# A minibinder against ribosomal protein eS6 from Natrialba

The surface that this binder covered on eS6, a protein of the small ribosomal subunit, was made of short strands and the loops between them. It was rich in glycine, and it mixed accessible backbone with scattered nonpolar side chains.

Target sequence: MASFTVVVGDPDSGSSYQLEAAEQDANRFVGKAIGEEVDGTAVGLDGYTLEITGGSDDAGRPLNGEVAGANLTEVLMEDRQTGFRPSRDGERRRITVRGSEVSDAVAQINAAIVGRGSTDIDDLLGDDADE

Starting sequence of the 90-residue binder: SIVYNAYVRVSNGNKAMIAIIRFPADSIEKVFEYAPIYVEQFARMFGLEVDIDDLEIESEELEDEDESLTLTIVDKKTGDIYILKVRKEN

Structure prediction before any mutation:
């Protein structure tokens, strides 16, 4: 049975909201991938449309939009040489990421509002949004 | 397992964006590996386009006592600043 924390960003206000989707609402996300839309009803945002922008599993491995499916894989990324520090010259590191598709392994979904309803978000969420 | 919370701040709105990153207890260093990916995802939540290749980690601060980490990440194309703070969930 899937359950997700869903962090929703509002590009208009610059605010974000930490919401939950469980049971049947969570199923609206399963099988969808980064870039796909979900009806905001799944998190109590009736009339809104969300776009999945990312997410992570419960071990902190991010979903990667360039990787198909829902399984873990390694990707090679360039090592960046800035203040973080480069222990090696000019190099690539293997980083474990998860595929872009939401599955039961996902713990957090990141989404953006891409379609607005007529009701303010604060009114839909009630006092929780003001806290 | 120890859960770490990461907080991302986008300078262009002075709005805080919160992401929770869960990772193994001895893996705070893995946040360095994932930081550019998370910054890209969170920037998109606010309608900002970020190319991972334009992100540079400008500074990092590790507090051994609390096992907390702060990364300052700059988009060298736009000058936007992203602050990623990570610490143990209490």
């Amino acid at each position: 049975m899937a359950s997700f924390t869903v962090v929703v960003g509002d590009p208009d206000s610059g605010s974000s909201y930490q919401l939950e989707a469980a049971e049947q609402d969570a199923n609206r996300f399963v099988g969808k991938a980064i870039g796909e839309e979900v009806d905001g009803t799944a998190v109590g945002l009736d009339g809104y449309t969300l776009e999945i922008t990312g997410g992570s599993d419960d071990a902190g491995r991010p979903l990667n939009g360039e990787v198909a499916g829902a399984n873990l894989t390694e990707v090679l990324m360039e090592d960046r040489q800035t203040g973080f520090r480069p222990s090696r010259d000019g190099e690539r590191r293997r980083i474990t990421v998860r595929g872009s598709e939401v599955s039961d392994a996902v713990a957090q979904i990141n989404a953006a509002i891409v379609g607005r309803g007529s009701t303010d978000i604060d009114d839909l969420l009630g006092d929780d949004a003001d806290e | 397992s120890i859960v770490y919370n990461a907080y991302v701040r986008v300078s262009n709105g002075n709005k805080a964006m919160i992401a929770i990153i869960r990772f193994p207890a001895d893996s705070i260093e893995k946040v360095f590996e994932y930081a550019p990916i998370y910054v890209e995802q969170f920037a998109r939540m606010f309608g900002l386009e970020v190319d991972i290749d334009d992100l540079e980690i400008e500074s990092e601060e590790l507090e051994d006592e609390d096992e907390s980490l702060t990364l300052t990440i700059v988009d060298k194309k736009t000058g936007d600043i992203y602050i990623l703070k990570v610490r143990k969930e209490n």

At the start, the binder's first helix supplied most of the interface. Its Y34, I37 and Y38 gathered around the target's P62, its Q41 hydrogen-bonded to the target's backbone, and its M45 and F46 lay over the strands near the target's G9.

All structures and effects described here came from computation, not from experiment. Each trial was compared with the working design, the best sequence up to that point.

## Trial 1: A19T/E56S

The changes modeled were A19T/E56S, and they appeared to leave binding unaffected. In the binder's second strand, T19 made a hydrogen bond to the target's S16, where alanine had made no lasting contact. Position 56, in the third strand, stayed clear of the target with either side chain. The pair was not kept.

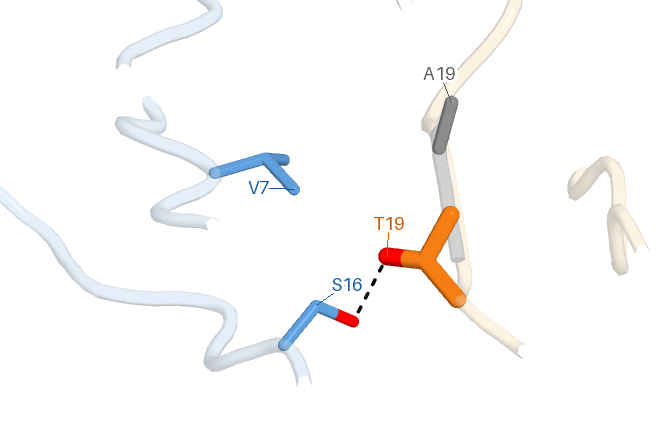
A19T near the target's V7 and S16, with the old binder laid onto the new pose, the old side chain gray, the new one orange and target residues blue. These views use one predicted model apiece and draw its polar contacts as dashes; some don't hold up in repeat predictions, and the text doesn't count them.

## Trial 2: Y34H/I37F

Y34H/I37F in the binder's helix was expected to leave affinity intact. Histidine retained tyrosine's contacts with the target's R61, P62 and T96 backbone but lost I95. Phenylalanine added the target's V97 to the P62 and M77 already covered by isoleucine. A loss and a gain may have canceled, and neither change was adopted.

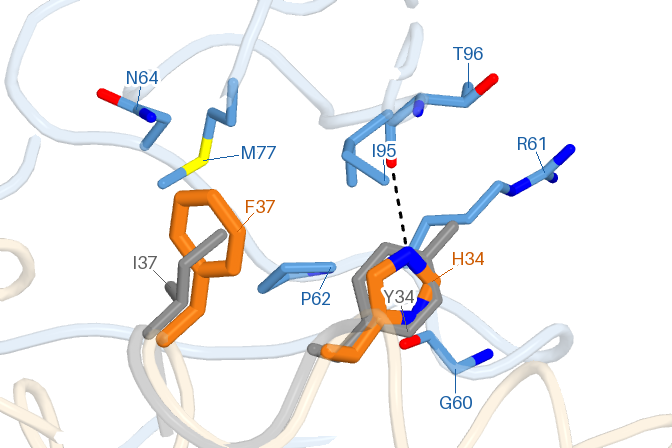
Y34H/I37F among the target's R61, P62, M77, I95 and T96.

## Trial 3: Y34I

Set against the working design, the Y34I variant was predicted to bind more weakly. Tyrosine had rested against the target's R61, P62, I95 and T96 and hydrogen-bonded to the T96 backbone, whereas isoleucine only grazed G60 and I95. A short, branched side chain probably could not span the surface that a flat ring covered. Tyrosine stayed.

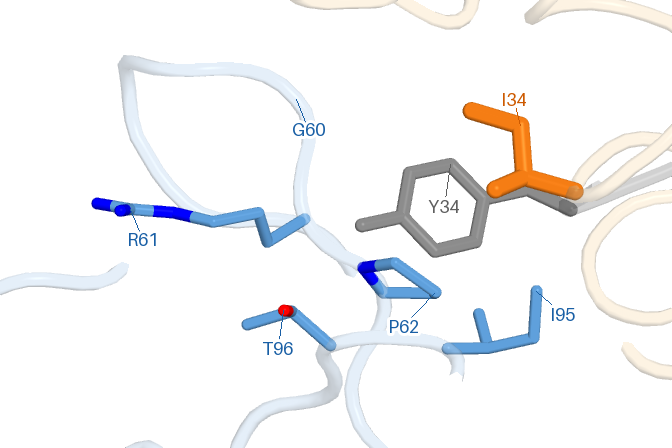
Y34I beside the target's R61, P62, I95 and T96.

## Trial 4: K15Y

The modeled interaction between the target and the K15Y variant was unaffected. Lysine, in the binder's second strand, had brushed the target's S13 and G14, and tyrosine brushed only G14. The ring found little to lie against, and it was not retained.

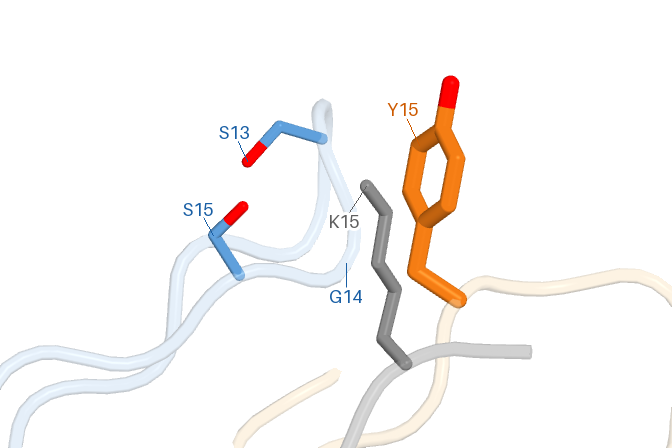
K15Y near the target's S13, G14 and S15.

## Trial 5: K15D

According to the structural model, K15D left binding unchanged. Aspartate gave up even the faint contacts that lysine had made with the target. Since neither a ring nor a reversed charge mattered, the binder's position 15 seemed to contribute little at this stage. Lysine remained.

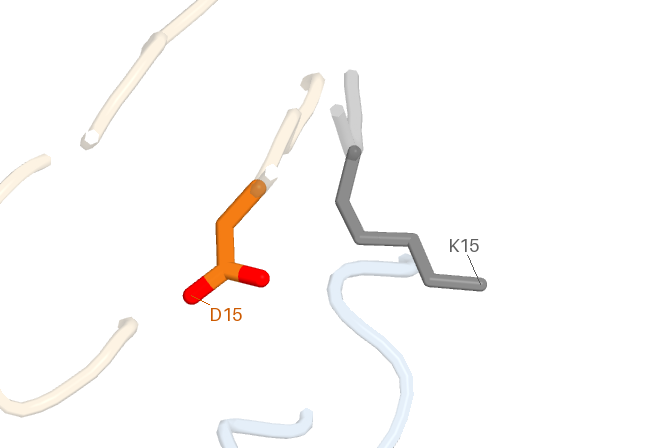
K15D, with the old binder laid onto the new pose and no target residue near enough to draw.

## Trial 6: E33D

With E33D modeled, binding appeared to stay the same. In the binder's helix, glutamate had leaned against the target's I95, while the shorter aspartate formed a salt bridge with the target's R93. Ion pairs at a surface compete with water, which may explain why the exchange brought no advantage. It was set aside.

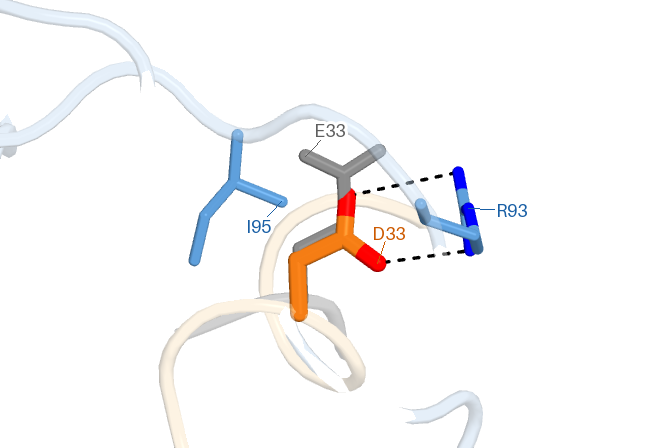
E33D with the target's R93 and I95.

## Trial 7: F32V/F42N

F32V/F42N was expected to preserve affinity. The binder's F32 had lain against the target's F84, but valine only skimmed T82. Further along the helix, N42 came lightly against the target's N110, where phenylalanine had made no lasting contact. The binder's Q41 also lost its hydrogen bond to N110. Those lost contacts seemed dispensable in this combination, which was not kept.

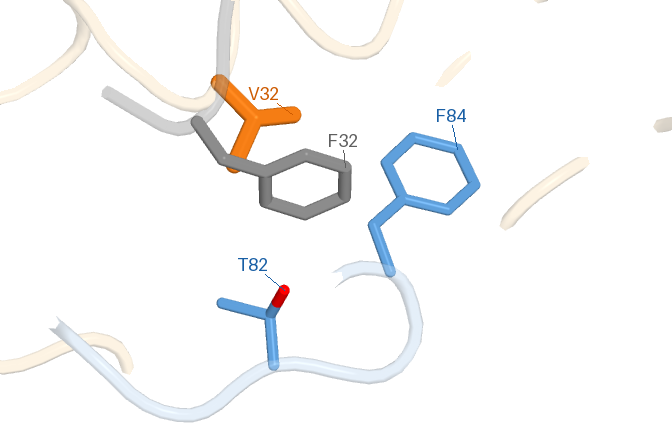
F32V near the target's T82 and F84.

## Trial 8: R22K/G47N

The R22K/G47N variant and the working design were predicted to bind about equally. In the binder's second strand, arginine's glancing contacts with the target's D57 and G60 gave way to equally faint ones with S56 and Q108. In the loop after the helix, asparagine settled against the target's P11, which glycine had only grazed. Neither change went forward.

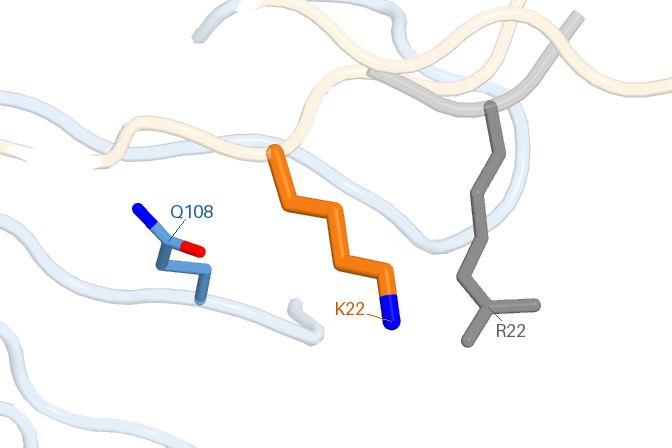
R22K near the target's Q108, with the old binder laid onto the new pose.

## Trial 9: Q41E

The computed interaction between the target and the Q41E variant suffered. Glutamate, in the binder's helix, kept the contact with the target's G54 and the hydrogen bonds to G55 and N110, but lost those to T53 and L63. A glutamine side chain can both donate and accept hydrogen bonds, whereas a carboxylate only accepts and is costly to bury. Either difference could explain the decline, and glutamine was retained.

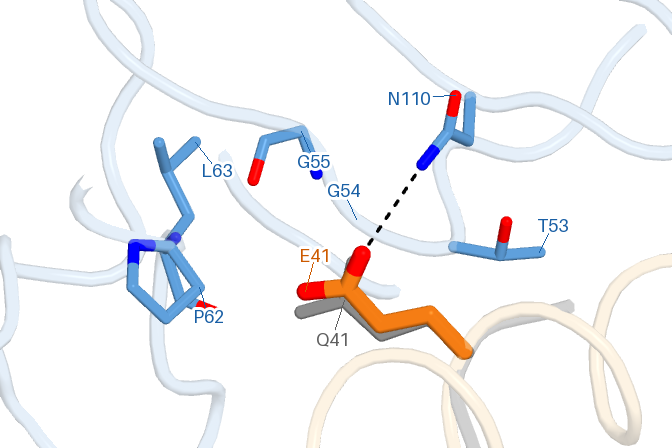
Q41E among the target's T53, G54, G55, L63 and N110.

## Trial 10: M17Y/I37F

According to the structural model, M17Y/I37F increased binding. In the binder's second strand, tyrosine lay against the target's G14, where methionine had found no stable partner. In the helix, F37 extended isoleucine's contacts with the target's P62 and M77 to I95 and V97.

Glycine leaves backbone open to a flat ring, and the nonpolar patch suited a larger hydrophobic group, so both changes were plausible contributors. Neither was tested alone, and I37F had brought no net gain alongside Y34H. Both entered the working design.

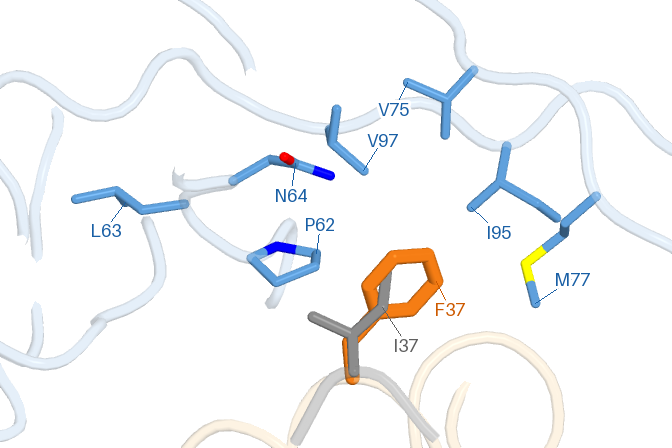
I37F among the target's P62, M77, I95 and V97.

## Trial 11: A25Y

The next change modeled was A25Y, and it appeared to impair binding. Alanine, in the binder's second strand, had just reached the target's A59, but tyrosine made no lasting contact. The binder's neighboring P24 lost the target's D58, as did its S1, and its P36 lost R80. The bulky ring may have disturbed the fit against the target's loop. Alanine stayed.

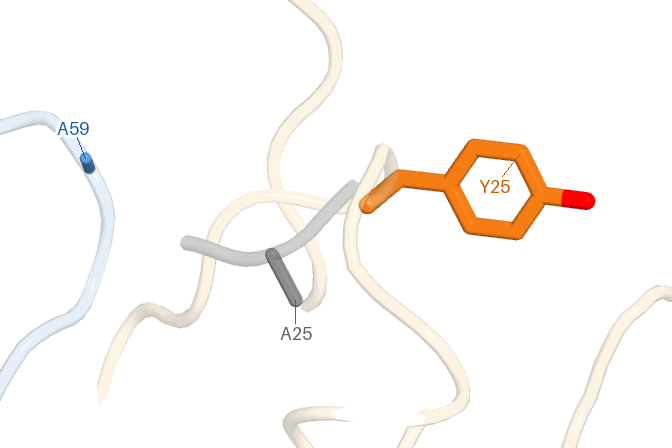
A25Y near the target's A59.

## Trial 12: Y34F

Y34F in the binder was expected to leave affinity intact. Phenylalanine covered the target's G60, R61, P62 and I95 just as tyrosine had, without the hydrogen bond to the T96 backbone. Together with the histidine and isoleucine variants, this suggested that the aromatic ring mattered more than the hydroxyl. The working design kept tyrosine.

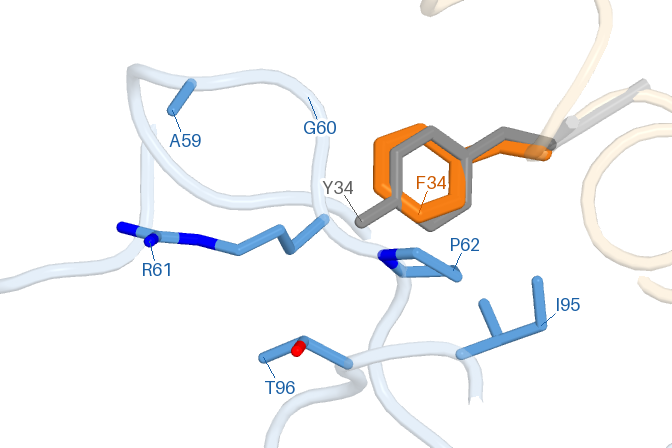
Y34F beside the target's G60, R61, P62, I95 and T96.

## Trial 13: A25R/L62M

Compared with the working design, the A25R/L62M variant was predicted to bind less tightly. Arginine pressed against the target's A59 and hydrogen-bonded to its backbone, but the binder's P24 lost the target's G60. In the binder's third strand, methionine gave up leucine's contact with the target's F84. The binder's K76 also came near the target's R80, bringing like charges together. The result echoed A25Y, although either change could have been responsible, and both were dropped.

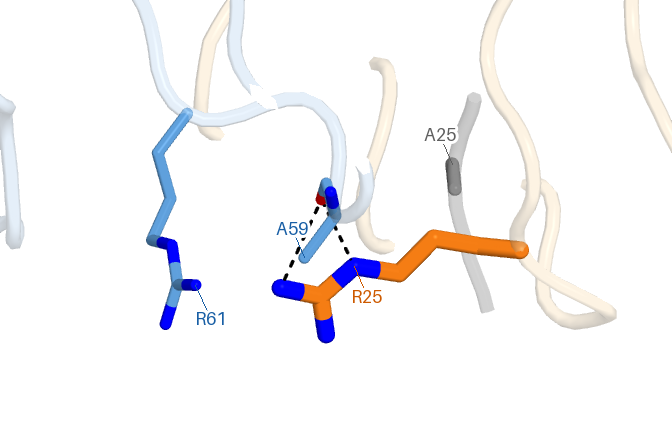
A25R with the target's A59 and R61.

## Trial 14: I21L

The predicted interaction between the target and the I21L variant benefited. In the binder's second strand, isoleucine had only brushed the target's Q108, whereas leucine nestled against V7. Leucine branches further from the backbone, which probably placed its methyl groups within reach of that valine. Some contacts elsewhere lapsed, including the one between the binder's F37 and the target's I95. The change was carried forward.

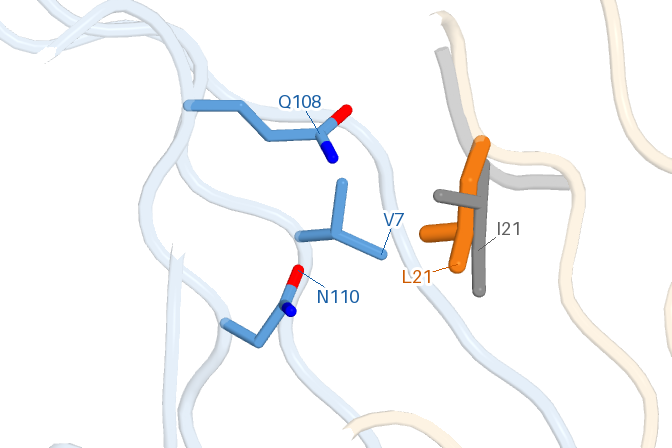
I21L near the target's V7, Q108 and N110.

## Trial 15: D53E

According to the structural model, D53E made no real difference to binding. Aspartate, in a binder loop, had stayed clear of the target, and the longer glutamate merely grazed the target's Q81. A salt bridge appeared elsewhere, between the binder's E60 and the target's R85, without evident benefit. The change was not adopted.

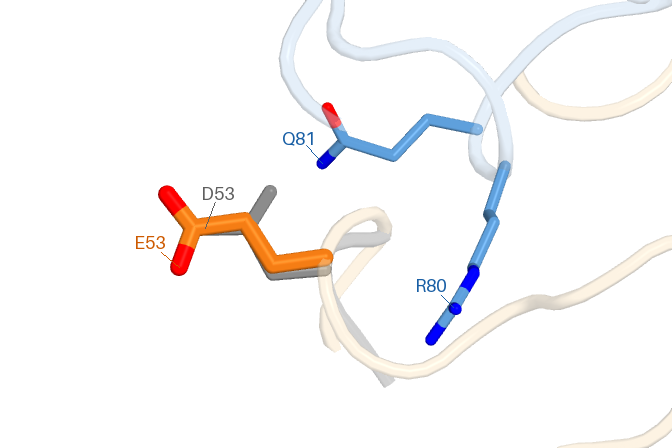
D53E near the target's R80 and Q81.

## Trial 16: G47L

When G47L was modeled, it appeared to enhance binding. Glycine, in the loop after the binder's helix, had scarcely met the target's P11, while leucine fitted against P11, A112 and V114. Asparagine had reached only P11, so covering the wider nonpolar patch was the likely source of the gain. The binder's F37 also regained the target's I95, and its E33 lost a salt bridge with R93. Leucine joined the working design.

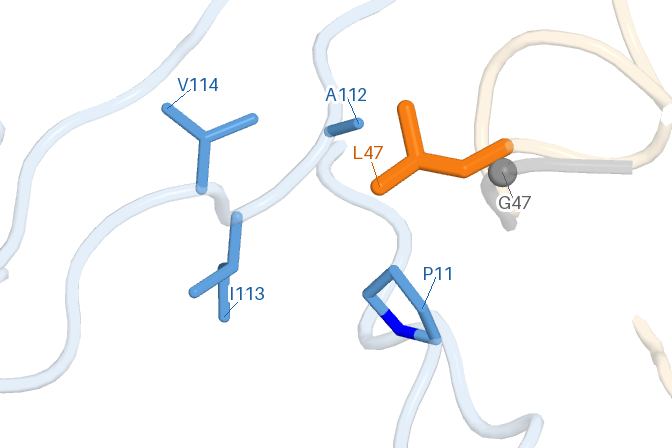
G47L among the target's P11, A112, I113 and V114.

## Trial 17: F23Y

F23Y in the binder was expected to raise affinity. Phenylalanine, in the second strand, had made only light contact with the target's S56 and Q108, and tyrosine sat firmly against S56. A hydroxyl may suit these polar surroundings, but no new hydrogen bond was seen, so the contacts explained the gain only in part. The change was kept.

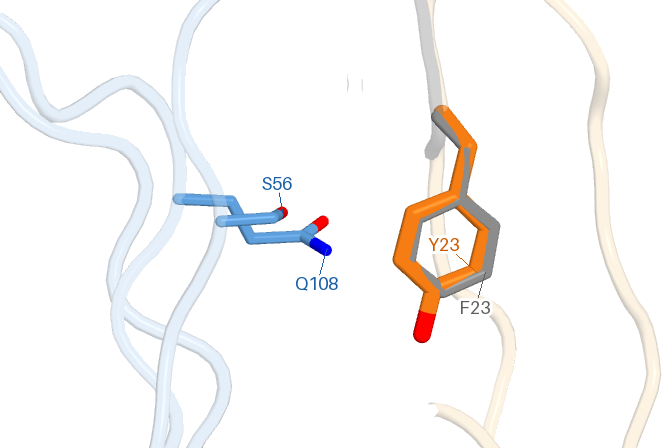
F23Y beside the target's S56 and Q108.

## Trial 18: R44N

Relative to the working design, the R44N variant was predicted to bind more weakly. Both side chains, in the binder's helix, only skimmed the target's T53 and A112, so local contacts did not explain the result. Further away, the backbone hydrogen bond between the binder's P24 and the target's G60 disappeared. Asparagine is less favorable in helices than arginine and may have unsettled the fit. Arginine was retained.

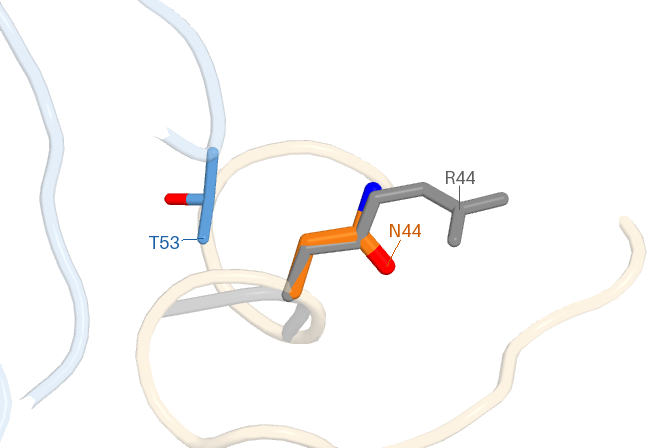
R44N near the target's T53.

## Trial 19: I57L

The modeled interaction between the target and the I57L variant suffered. In the binder's third strand, leucine lay against the target's F84, where isoleucine had only brushed T82, G83 and F84. The binder's F32 also gained contacts with F84 and R85. However, its P24 lost the backbone hydrogen bond to the target's G60, and its F37 lost V97. Closer contact at the edge may have come at the expense of the center. Isoleucine stayed.

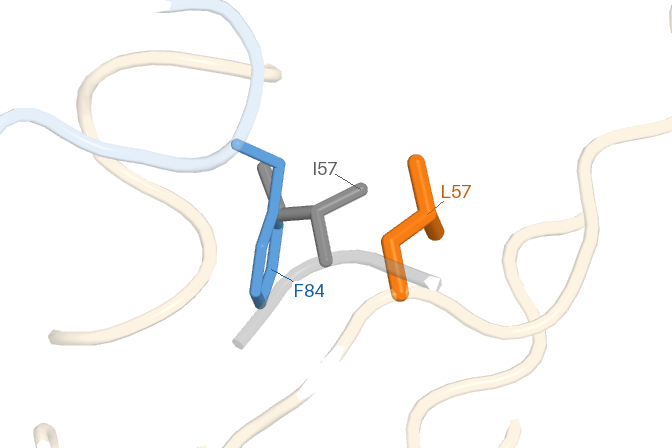
I57L beside the target's F84.

## The final design

The best design overall carried M17Y/I21L/F23Y/I37F/G47L. It was predicted to bind far better than the starting design, and its interface was modeled with confidence.

Final sequence: SIVYNAYVRVSNGNKAYIAILRYPADSIEKVFEYAPFYVEQFARMFLLEVDIDDLEIESEELEDEDESLTLTIVDKKTGDIYILKVRKEN

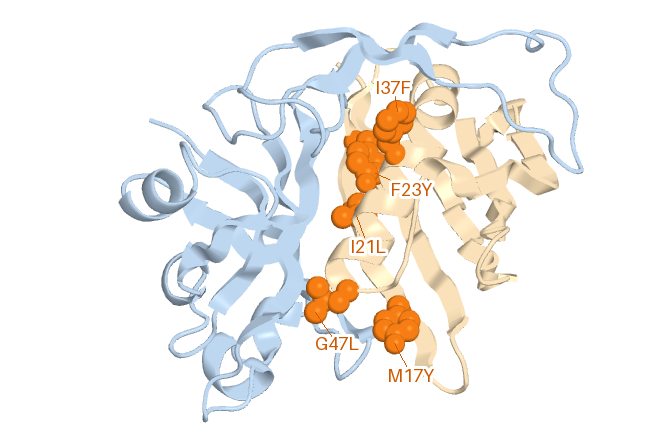
The whole final complex, with the target pale blue, the binder pale orange and the side chains that differ from the start as orange spheres.

## What this target wants from a binder

The predictions favored a helix with aromatic side chains around the target's P62. Binder position 34 needed a ring, with tyrosine and phenylalanine serving equally, while F37 covered the target's P62, M77, I95 and V97. Position 41 preferred glutamine to glutamate for hydrogen bonding with the target's backbone at G55 and L63. The binder's Y38, M45 and F46 also held the interface, although no alternatives were tried there.

Around that helix, the models favored leucine at binder position 47 for the target's P11, A112 and V114, leucine at 21 for V7, and tyrosine at 23 for S56. The binder's Y17 lay over the target's G14, but it shared its credit with F37. Backbone hydrogen bonds secured the second strand, notably between the binder's P24 and the target's G60, a link lost in both the R44N and I57L variants.

In the binder, the predictions argued against isoleucine at 34, glutamate at 41, asparagine at 44, leucine at 57 and probably any large side chain at 25. Added hydrogen bonds and salt bridges at the rim brought no evident reward. The favored changes placed nonpolar or aromatic side chains against the target while largely preserving the central contacts.